Engineer: The target is a bacterial winged helix-turn-helix transcriptional regulator, or possibly one domain of it: MDINTKNKWGDKWGDKILSKSQIKVLAEIRNNPNITISQLAVVCNLGRTTIDRSISKLKEMGYIKRVGANKNGYWEIIK
The starting binder is a nanobody of 123 residues, numbered straight along the chain: QVQLQESGGGLVQAGGSLRLSCAASGRTDDLHIMGWFRQAPGKEREFVTAIDYFGIIINYADSVKGRFTISRDNAKNTAYLQMNSLKPEDTAVYYCAGVTALSDDGGRPYVYWGQGTQVTVSS

In silico complex, binder last:
Amino acid sequence: MDINTKNKWGDKWGDKILSKSQIKVLAEIRNNPNITISQLAVVCNLGRTTIDRSISKLKEMGYIKRVGANKNGYWEIIK
Amino acid sequence: QVQLQESGGGLVQAGGSLRLSCAASGRTDDLHIMGWFRQAPGKEREFVTAIDYFGIIINYADSVKGRFTISRDNAKNTAYLQMNSLKPEDTAVYYCAGVTALSDDGGRPYVYWGQGTQVTVSS
């Protein structure tokens, strides 16, 4: 059995798959790059911890970047 | 439960074009990534291209860059593969694949496959 058989689609992309919450957060940030974390919690109907974790993951994966401070900054959409 | 149905395969002369479609049905609101793989006789199934729900992450195998374009229409739950400047080495069975978003409650994503559609490029 060829070692490449284990590199099926799902295994190759496993670390690139977003959660439903992360998708929701990214969609709202793309619609409004000035959105605050408090606004995200309301519009996404998600807890603050879930929002924070989603943002951390989205930054790690290179989708978004915070420009300036949380209070006075905005989201730069990288990809 | 997601079903994927490919269409648009066939026989085409080298230099020609084909457009493949992959229609998703069932619980399609969970599909984060849709993509295409291909398998030529005697070879391993290889990645061709994939696109995320937002159209932000799009990847192509080096062998198809500049010739193939993936797109998706989320309203129709359909992904498309426009194949231009086809070569005999593009001959393969093309498989649609779909990957669900991760569940917030810890479930693993599911990978769904279509049945495949034959593309044959004659010289």
Where does the nanobody sit on the target?

Analyst: It covers a surface made of helices and the loops between them. Two target tryptophans, W9 and W13, stand at one side. The binder's I33, A50 and A97, along with framework residues F37 and F47, lie against W9, and I33 and A50 also reach W13. Next comes a greasy stretch, I17, L18, I23, L26 and A27, met by H32 and L102 and, deeper in, by F54. Positive charges, K16, K20, R30 and K79, are scattered around it, and the binder's D30 forms a salt bridge with K20. L102 also pairs backbone to backbone with L18 and K20.

Engineer: And how is an effect on binding judged?

Analyst: By computation alone: a structure prediction model proposes each complex, and the score it gives the interface decides the ranking. Nothing here is measured, structures included.

Engineer: Start with V111→E, near the end of CDR3. What does swapping a greasy side chain for an acidic one do?

Analyst: It is predicted to be highly damaging, so the baseline stays as it was. V111 packs against the target's W9 in the starting design. With E111 the model settles on no reliable placement, so the new contacts can't be read. A likely reason is that a lone negative charge replaces a greasy contact with a tryptophan.

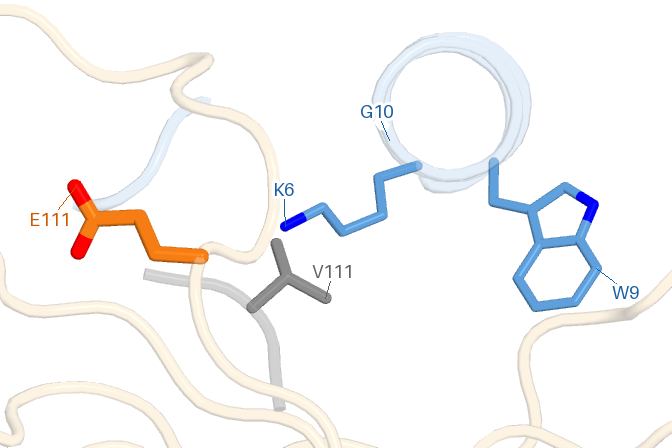
Close-up of V111→E beside target residues K6, W9 and G10, with the old side chain in gray, the new one in orange and the target in blue. The close-ups each come from a single predicted structure, whose polar contacts are dashed; some don't hold up in repeat predictions, and the text doesn't count them.

Engineer: Next, four mutations together: A50→V and N59→Q in CDR2, V99→G and A101→S in CDR3.

Analyst: This variant ranks worse, and the baseline is kept. Before the change, A50 touches W9 and W13, N59 touches W13, V99 touches W9, and A101 lies along S19 and K20. The variant's pose is too uncertain to show what replaces them. Losing the V99 side chain may remove useful grease beside W9, but with four mutations at once the blame can't be assigned.

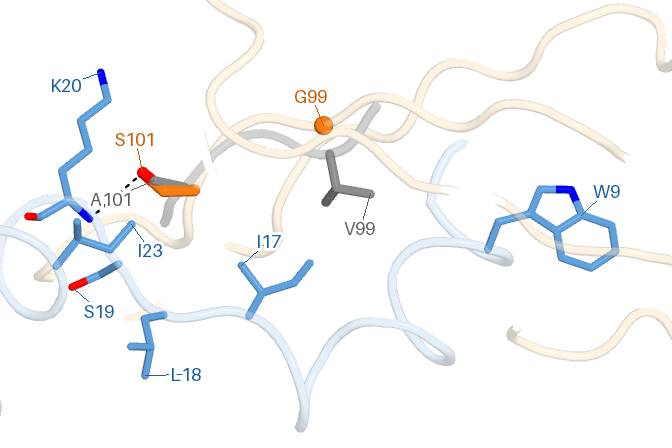
Close-up of V99→G and A101→S, with target residues W9, I17, L18, S19, K20 and I23.

Engineer: F54→Y in CDR2 adds only a hydroxyl to the ring. Does the target notice?

Analyst: The model does: the variant is predicted to bind more weakly, and F54 stays. F54 nestles among the target's I23, L26, A27 and R30, a mostly greasy pocket. The tyrosine version has no dependable pose, so its contacts remain unknown. The added polar group may sit poorly among those greasy side chains.

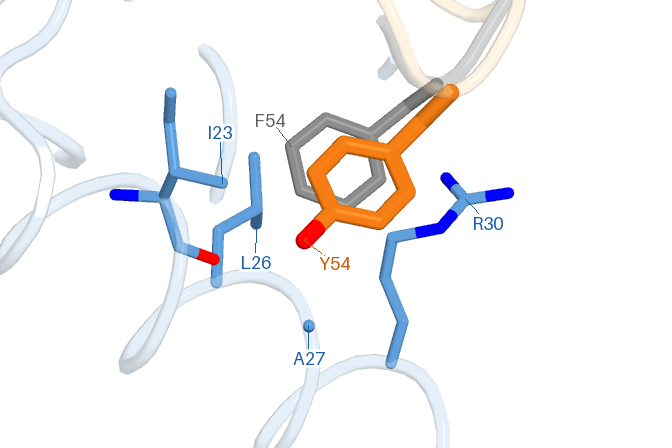
Close-up of F54→Y, the variant laid onto the earlier design's pose, with target residues I23, L26, A27 and R30.

Engineer: A97→G, at the start of CDR3, removes a single methyl group. What happens?

Analyst: It is predicted to be tolerated, ranking about level with the baseline, which is left unchanged. A97 packs against the target's W9, while G97 only grazes it. The methyl group is small, so its loss probably costs little while other binder residues still cover that tryptophan.

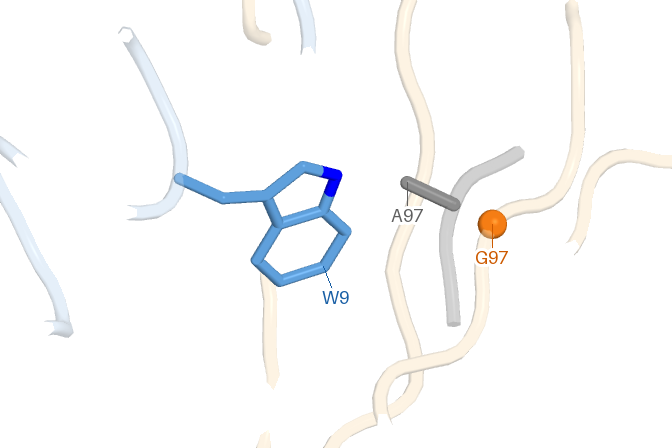
Close-up of A97→G, with target residue W9.

Engineer: V99→I in CDR3 goes the other way, adding a carbon.

Analyst: It is predicted to be advantageous, and I99 joins the baseline. Both side chains pack on the target's W9; the larger isoleucine probably offers that ring more greasy surface. The rest of the interface doesn't all improve: I57 loses its contact with Y63, and the binder's R27 comes close to K20, which carries the same charge.

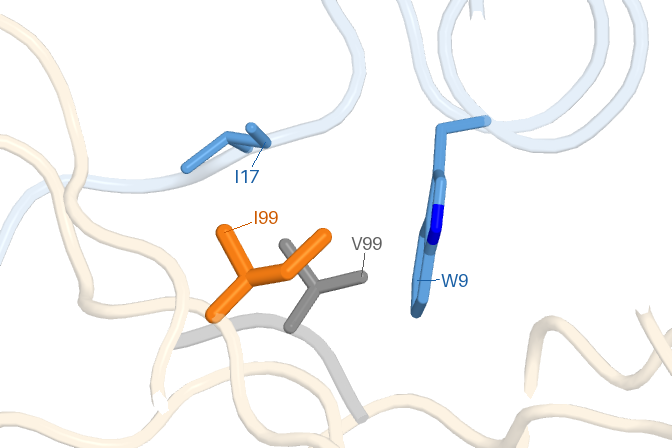
Close-up of V99→I, with target residues W9 and I17.

Engineer: On the I99 baseline, R108→L in CDR3 trades a positive charge for grease. Does that matter?

Analyst: It ranks worse, so R108 is retained. The puzzle is that neither side chain has a steady contact with the target. Elsewhere, I56 gains I77, I57 regains Y63 and I99 gains I17, while D30 no longer packs on K20 and Y53 drops I23. That mixture doesn't explain the result.

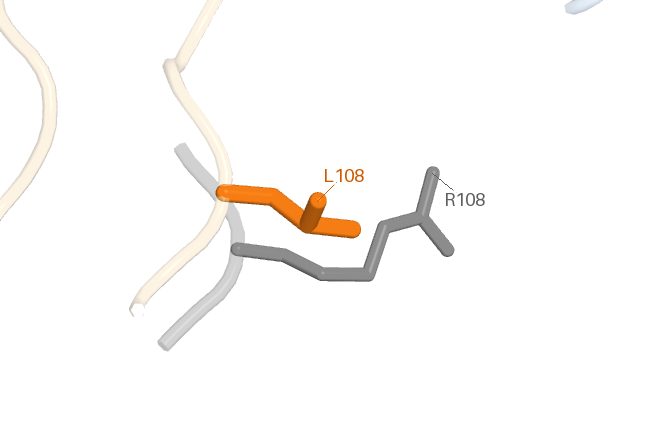
Close-up of R108→L, where no target residue is close enough to be drawn.

Engineer: I56→V in CDR2 shortens a side chain that touches the target.

Analyst: The shorter side chain is predicted to bind more tightly, and V56 enters the baseline. I56 packs on the target's R30, Y63 and K79; V56 keeps only K79. Away from the mutation, the binder's F37 and W113 both pick up T5. Fewer direct contacts and a better rank sit oddly together, and the contact list doesn't settle why.

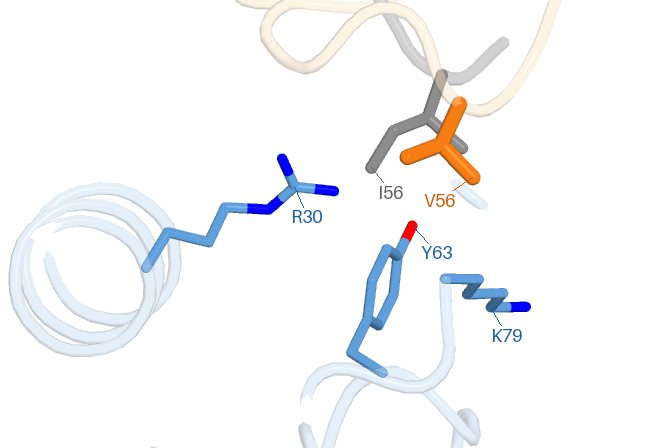
Close-up of I56→V, with target residues R30, Y63 and K79.

Engineer: I33→W in CDR1 puts a large aromatic side chain near two target tryptophans. How does it fare?

Analyst: It ranks worse, and I33 remains. I33 touches W9, W13 and I17. W33 packs on W13 and G14 and hydrogen-bonds to the backbone of W13, but gives up W9 and I17. I99 also shifts from W9 to W13, and F37 loses T5. Gains appear too, with I57 reaching Y63 and N59 hydrogen-bonding to the backbone of K12. The tryptophan's bulk probably forces this rearrangement.

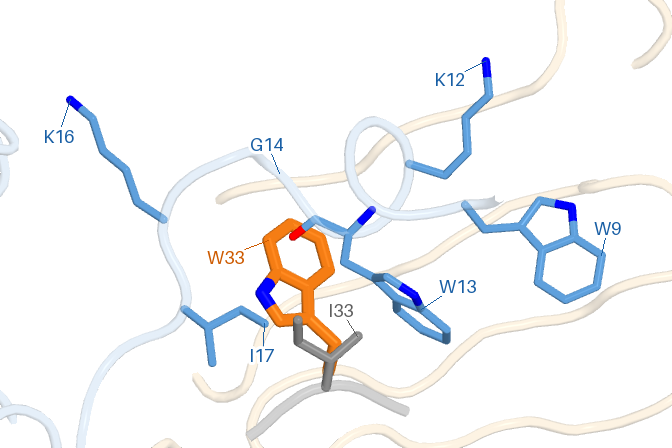
Close-up of I33→W, with target residues W9, K12, W13, G14, K16 and I17.

Engineer: Now a bulky set: G35→Y in CDR1 plus I51→W, Y53→W and I57→W in CDR2.

Analyst: The set is predicted to be severely damaging, so none of it is carried forward. In the baseline, G35 and I51 merely skim W9 and W13, Y53 packs on I23, and I57 packs on W13 and K16. The variant has no trustworthy pose. Four large aromatic side chains may simply overcrowd the interface, though the result can't say which of them does the harm.

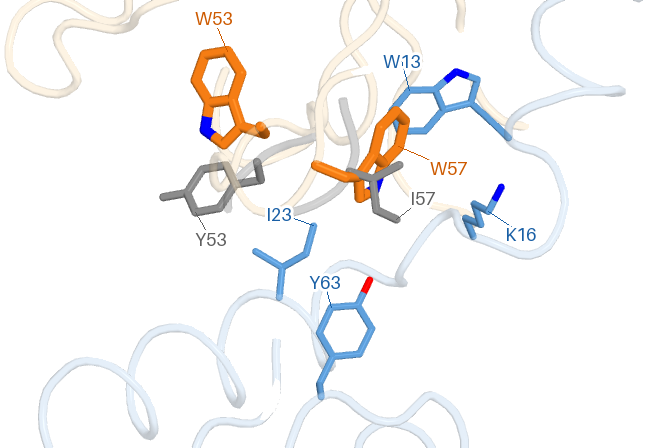
Close-up of Y53→W and I57→W, the variant laid onto the earlier design's pose, with target residues W13, K16, I23 and Y63.

Engineer: H32→N in CDR1 gives a smaller polar side chain. Is the histidine needed?

Analyst: Apparently not: the variant ranks about the same, and the baseline keeps H32. The histidine packs on the target's I17, L18 and I23 and hydrogen-bonds to the backbone of L18. N32 holds on to I23 alone. Nearby changes are mixed, as R45 gains M1 while W113 loses T5. Neighbouring residues such as L102 still cover I17 and L18, which may soften the loss.

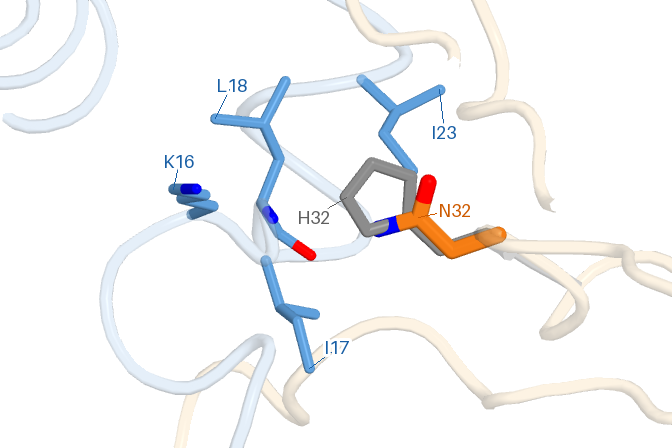
Close-up of H32→N, with target residues K16, I17, L18 and I23.

Engineer: Combine H32→N with Y53→R in CDR2 and S103→D plus V111→E in CDR3. What then?

Analyst: That combination ranks far worse and is dropped. The baseline has H32 over I17, L18 and I23, Y53 on I23, and V111 on M1, while S103 has no steady target contact. No reliable pose emerges for the variant. H32→N is tolerated by itself, so suspicion falls on the other three or on the mixture. One possibility is that charged R53 suits greasy I23 badly, but this variant can't isolate it.

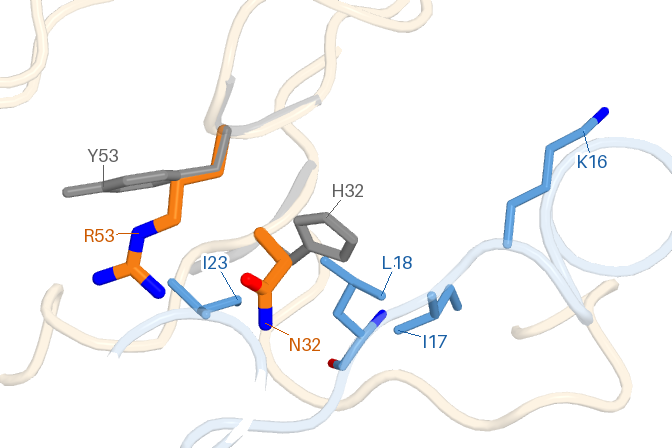
Close-up of H32→N and Y53→R, the variant laid onto the earlier design's pose, with target residues K16, I17, L18 and I23.

Engineer: What about Y53→L alone, greasy but no longer aromatic?

Analyst: It is predicted to bind more weakly, and Y53 stays. The tyrosine packs on the target's I23; the leucine hardly reaches it. I57 gains Y63 and D104 gains packing on S21, yet the rank still falls. Leucine is shorter than tyrosine and has no ring, which probably explains the lost contact.

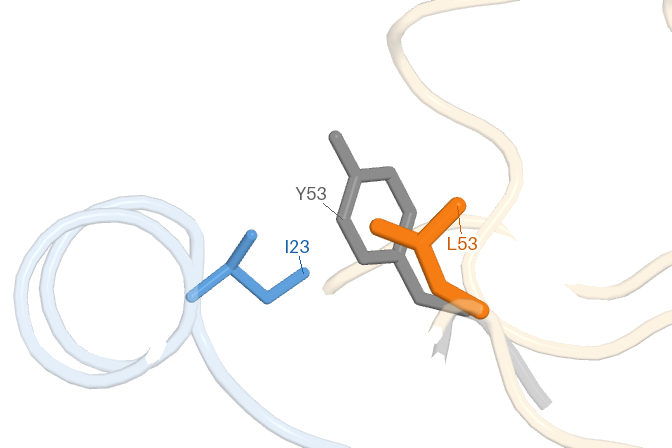
Close-up of Y53→L, with target residue I23.

Engineer: I57→N, also in CDR2, swaps grease for a polar amide.

Analyst: This one ranks better, and N57 becomes part of the baseline. Both side chains pack on the target's W13 and K16, so the footprint holds while the chemistry changes. A polar group may be more at ease beside the charged lysine. Around it, F37 trades T5 for K8 and F47 packs on W9 and G10, though D104 loses its hydrogen bond to the backbone of S21.

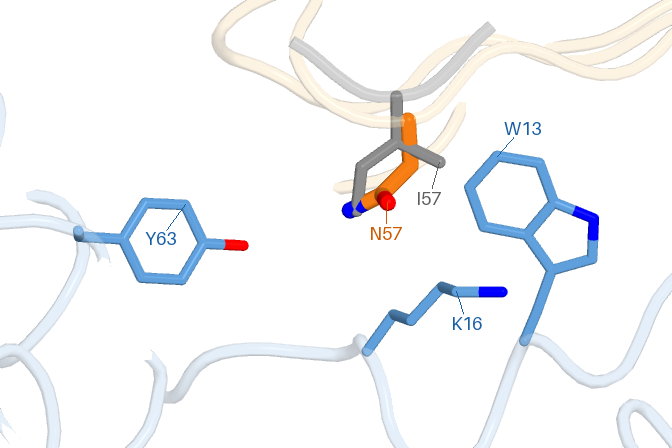
Close-up of I57→N, with target residues W13, K16 and Y63.

Engineer: With N57 in place, try R108→L again. Same answer as before?

Analyst: No, this time it is predicted to be neutral, and the baseline stands with R108. Neither side chain makes a steady target contact, and no contact changes elsewhere. The earlier penalty therefore seems to depend on the surrounding design, or to be small enough to come and go.

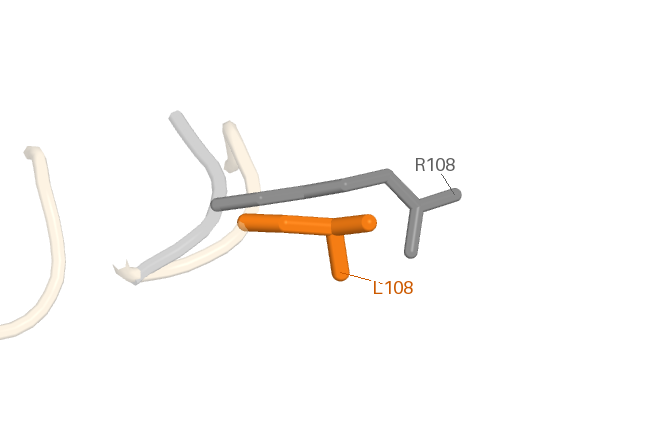
Close-up of R108→L on the N57 baseline, where no target residue is close enough to be drawn.

Engineer: L102→M in CDR3 keeps the grease but makes the side chain more flexible.

Analyst: The swap makes no real difference to the rank, so L102 is kept. Either residue packs on the target's I17, L18 and S19, and either one's backbone bonds to the backbones of L18 and K20. D104 also regains its hydrogen bond to the backbone of S21. Two greasy side chains of similar size probably serve equally well here.

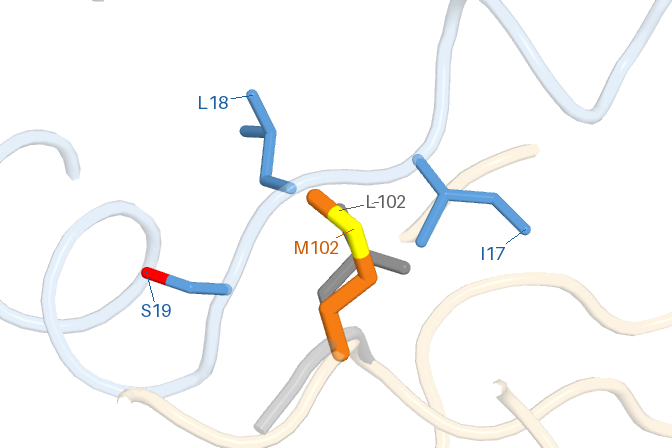
Close-up of L102→M, with target residues I17, L18 and S19.

Engineer: Another set of four: H32→A in CDR1, with R108→K, Y110→S and V111→E in CDR3.

Analyst: Together they are predicted to be advantageous, and all four enter the baseline. A32 only brushes I17 and L18, giving up the histidine's contacts. Positions 108 and 110 have no steady target contact before or after. The visible gain is at 111: V111 scarcely meets I3 and W9, whereas E111 packs on M1 and W9 and hydrogen-bonds to W9. Against that, D30 loses its salt bridge with K20 and P109 loses I17. The new bond may help, but the credit belongs to the set, since V111→E alone ranks far worse on the starting design.

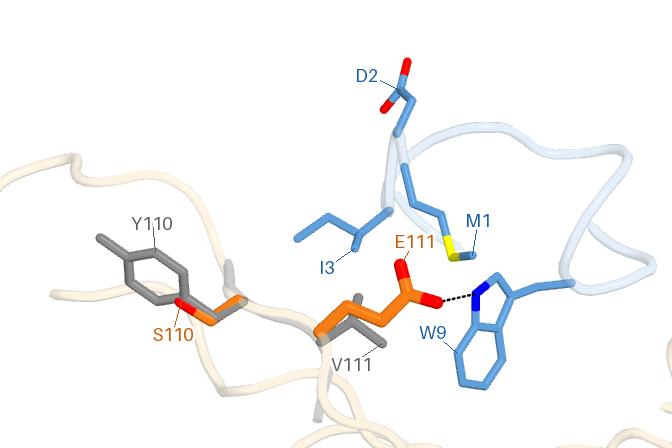
Close-up of Y110→S and V111→E, with target residues M1, D2, I3 and W9.

Engineer: F54→Y once more, on this new baseline?

Analyst: It is predicted to be strongly damaging, and F54 remains. Here the pose is readable. F54 packs on the target's L18, I23, L26, A27 and R30. Y54 keeps L18, L26 and R30, and hydrogen-bonds to the backbones of I23 and A27 in place of packing on them. N59 also gains W13. Those bonds look favorable on paper, so the contacts alone don't explain the drop; the cost of placing a polar hydroxyl in a greasy pocket is one plausible reason.

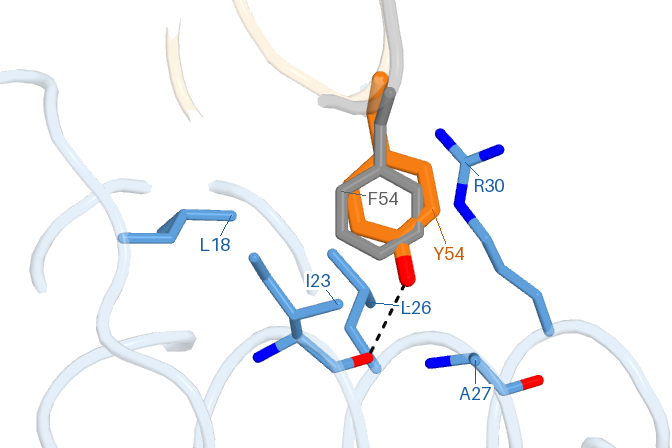
Close-up of F54→Y on the newer baseline, with target residues L18, I23, L26, A27 and R30.

Engineer: N57→P puts a rigid residue in CDR2. Does the loop accept it?

Analyst: Poorly: the variant ranks worse, and N57 is retained. N57 packs on W13 and K16, while P57 has no steady target contact. I33 also loses W13, and F37 and F47 lose K8 and G10. F47 does gain W13, and D52 packs on and hydrogen-bonds to Y63, but the rank doesn't recover. Proline lacks asparagine's polar amide, which may be part of the cost.

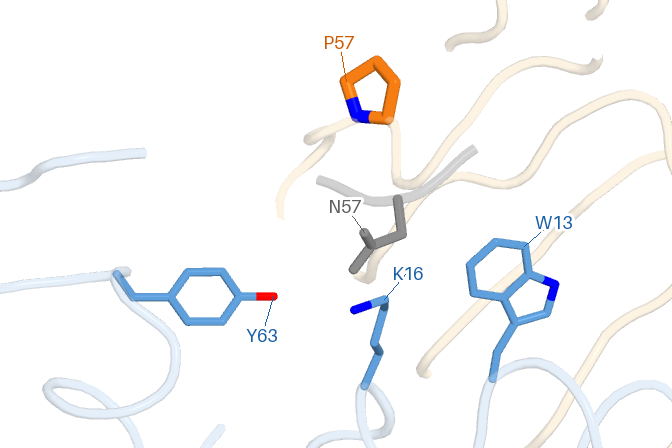
Close-up of N57→P, with target residues W13, K16 and Y63.

Engineer: Last, D30→I in CDR1, an acid exchanged for grease.

Analyst: It is predicted to be tolerated, with no meaningful change in rank, so D30 stays in the baseline. By this stage D30 only grazes the target's I23 and no longer bridges to K20. I30 packs on both. The added greasy contact may roughly offset the loss of an acid near a lysine.

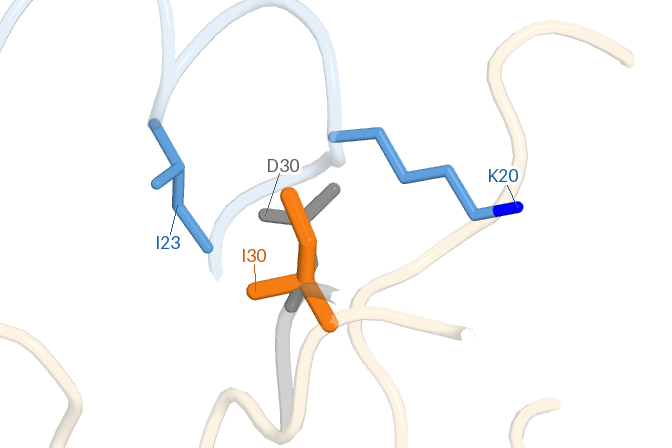
Close-up of D30→I, with target residues K20 and I23.

Engineer: So which design comes out on top?

Analyst: The baseline that carries V99→I, I56→V, I57→N, H32→A, R108→K, Y110→S and V111→E. It ranks far better than the starting design, and the model is confident in its predicted interface.
The best-ranked sequence is: QVQLQESGGGLVQAGGSLRLSCAASGRTDDLAIMGWFRQAPGKEREFVTAIDYFGVNINYADSVKGRFTISRDNAKNTAYLQMNSLKPEDTAVYYCAGITALSDDGGKPSEYWGQGTQVTVSS

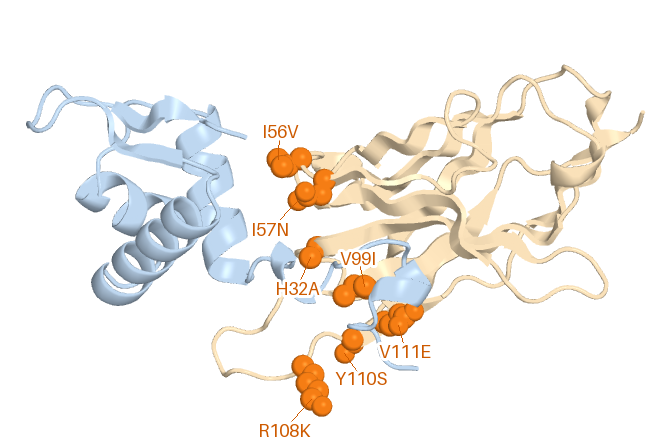
The whole final complex, target in pale blue and binder in pale orange, with the side chains that differ from the start as orange spheres.

Engineer: What does this target want from a binder, then?

Analyst: The predictions favor a greasy core with polar groups placed selectively around it. At 54, phenylalanine fills the pocket around I23, L26 and A27, and tyrosine ranks lower both times. At 33, isoleucine spans W9, W13 and I17 better than tryptophan does. At 99, isoleucine beats valine against W9. Position 53 favors tyrosine over leucine for reaching I23; arginine and tryptophan there appear only in failed sets, so their own effects stay open.

CDR2 also rewards restraint. Valine outranks isoleucine at 56, and at 57 asparagine, beside W13 and K16, outranks both isoleucine and proline. At 102, leucine and methionine do equally well, so a flexible greasy side chain seems to be enough.

Other positions are more forgiving. Glycine matches alanine at 97, asparagine matches histidine at 32, and isoleucine matches aspartate at 30 in the last baseline. R108→L is unsettled, worse once and neutral once.

Position 111 calls for the most care. Glutamate fails alone on the starting design and in one set, yet belongs to the set that ranks better, where it bonds to W9. Its value appears to depend on its surroundings, so it is best judged in the design at hand. What the predictions advise against is a hydroxyl in the F54 pocket, tryptophan at 33, proline at 57, and piling several bulky aromatics into the interface at once.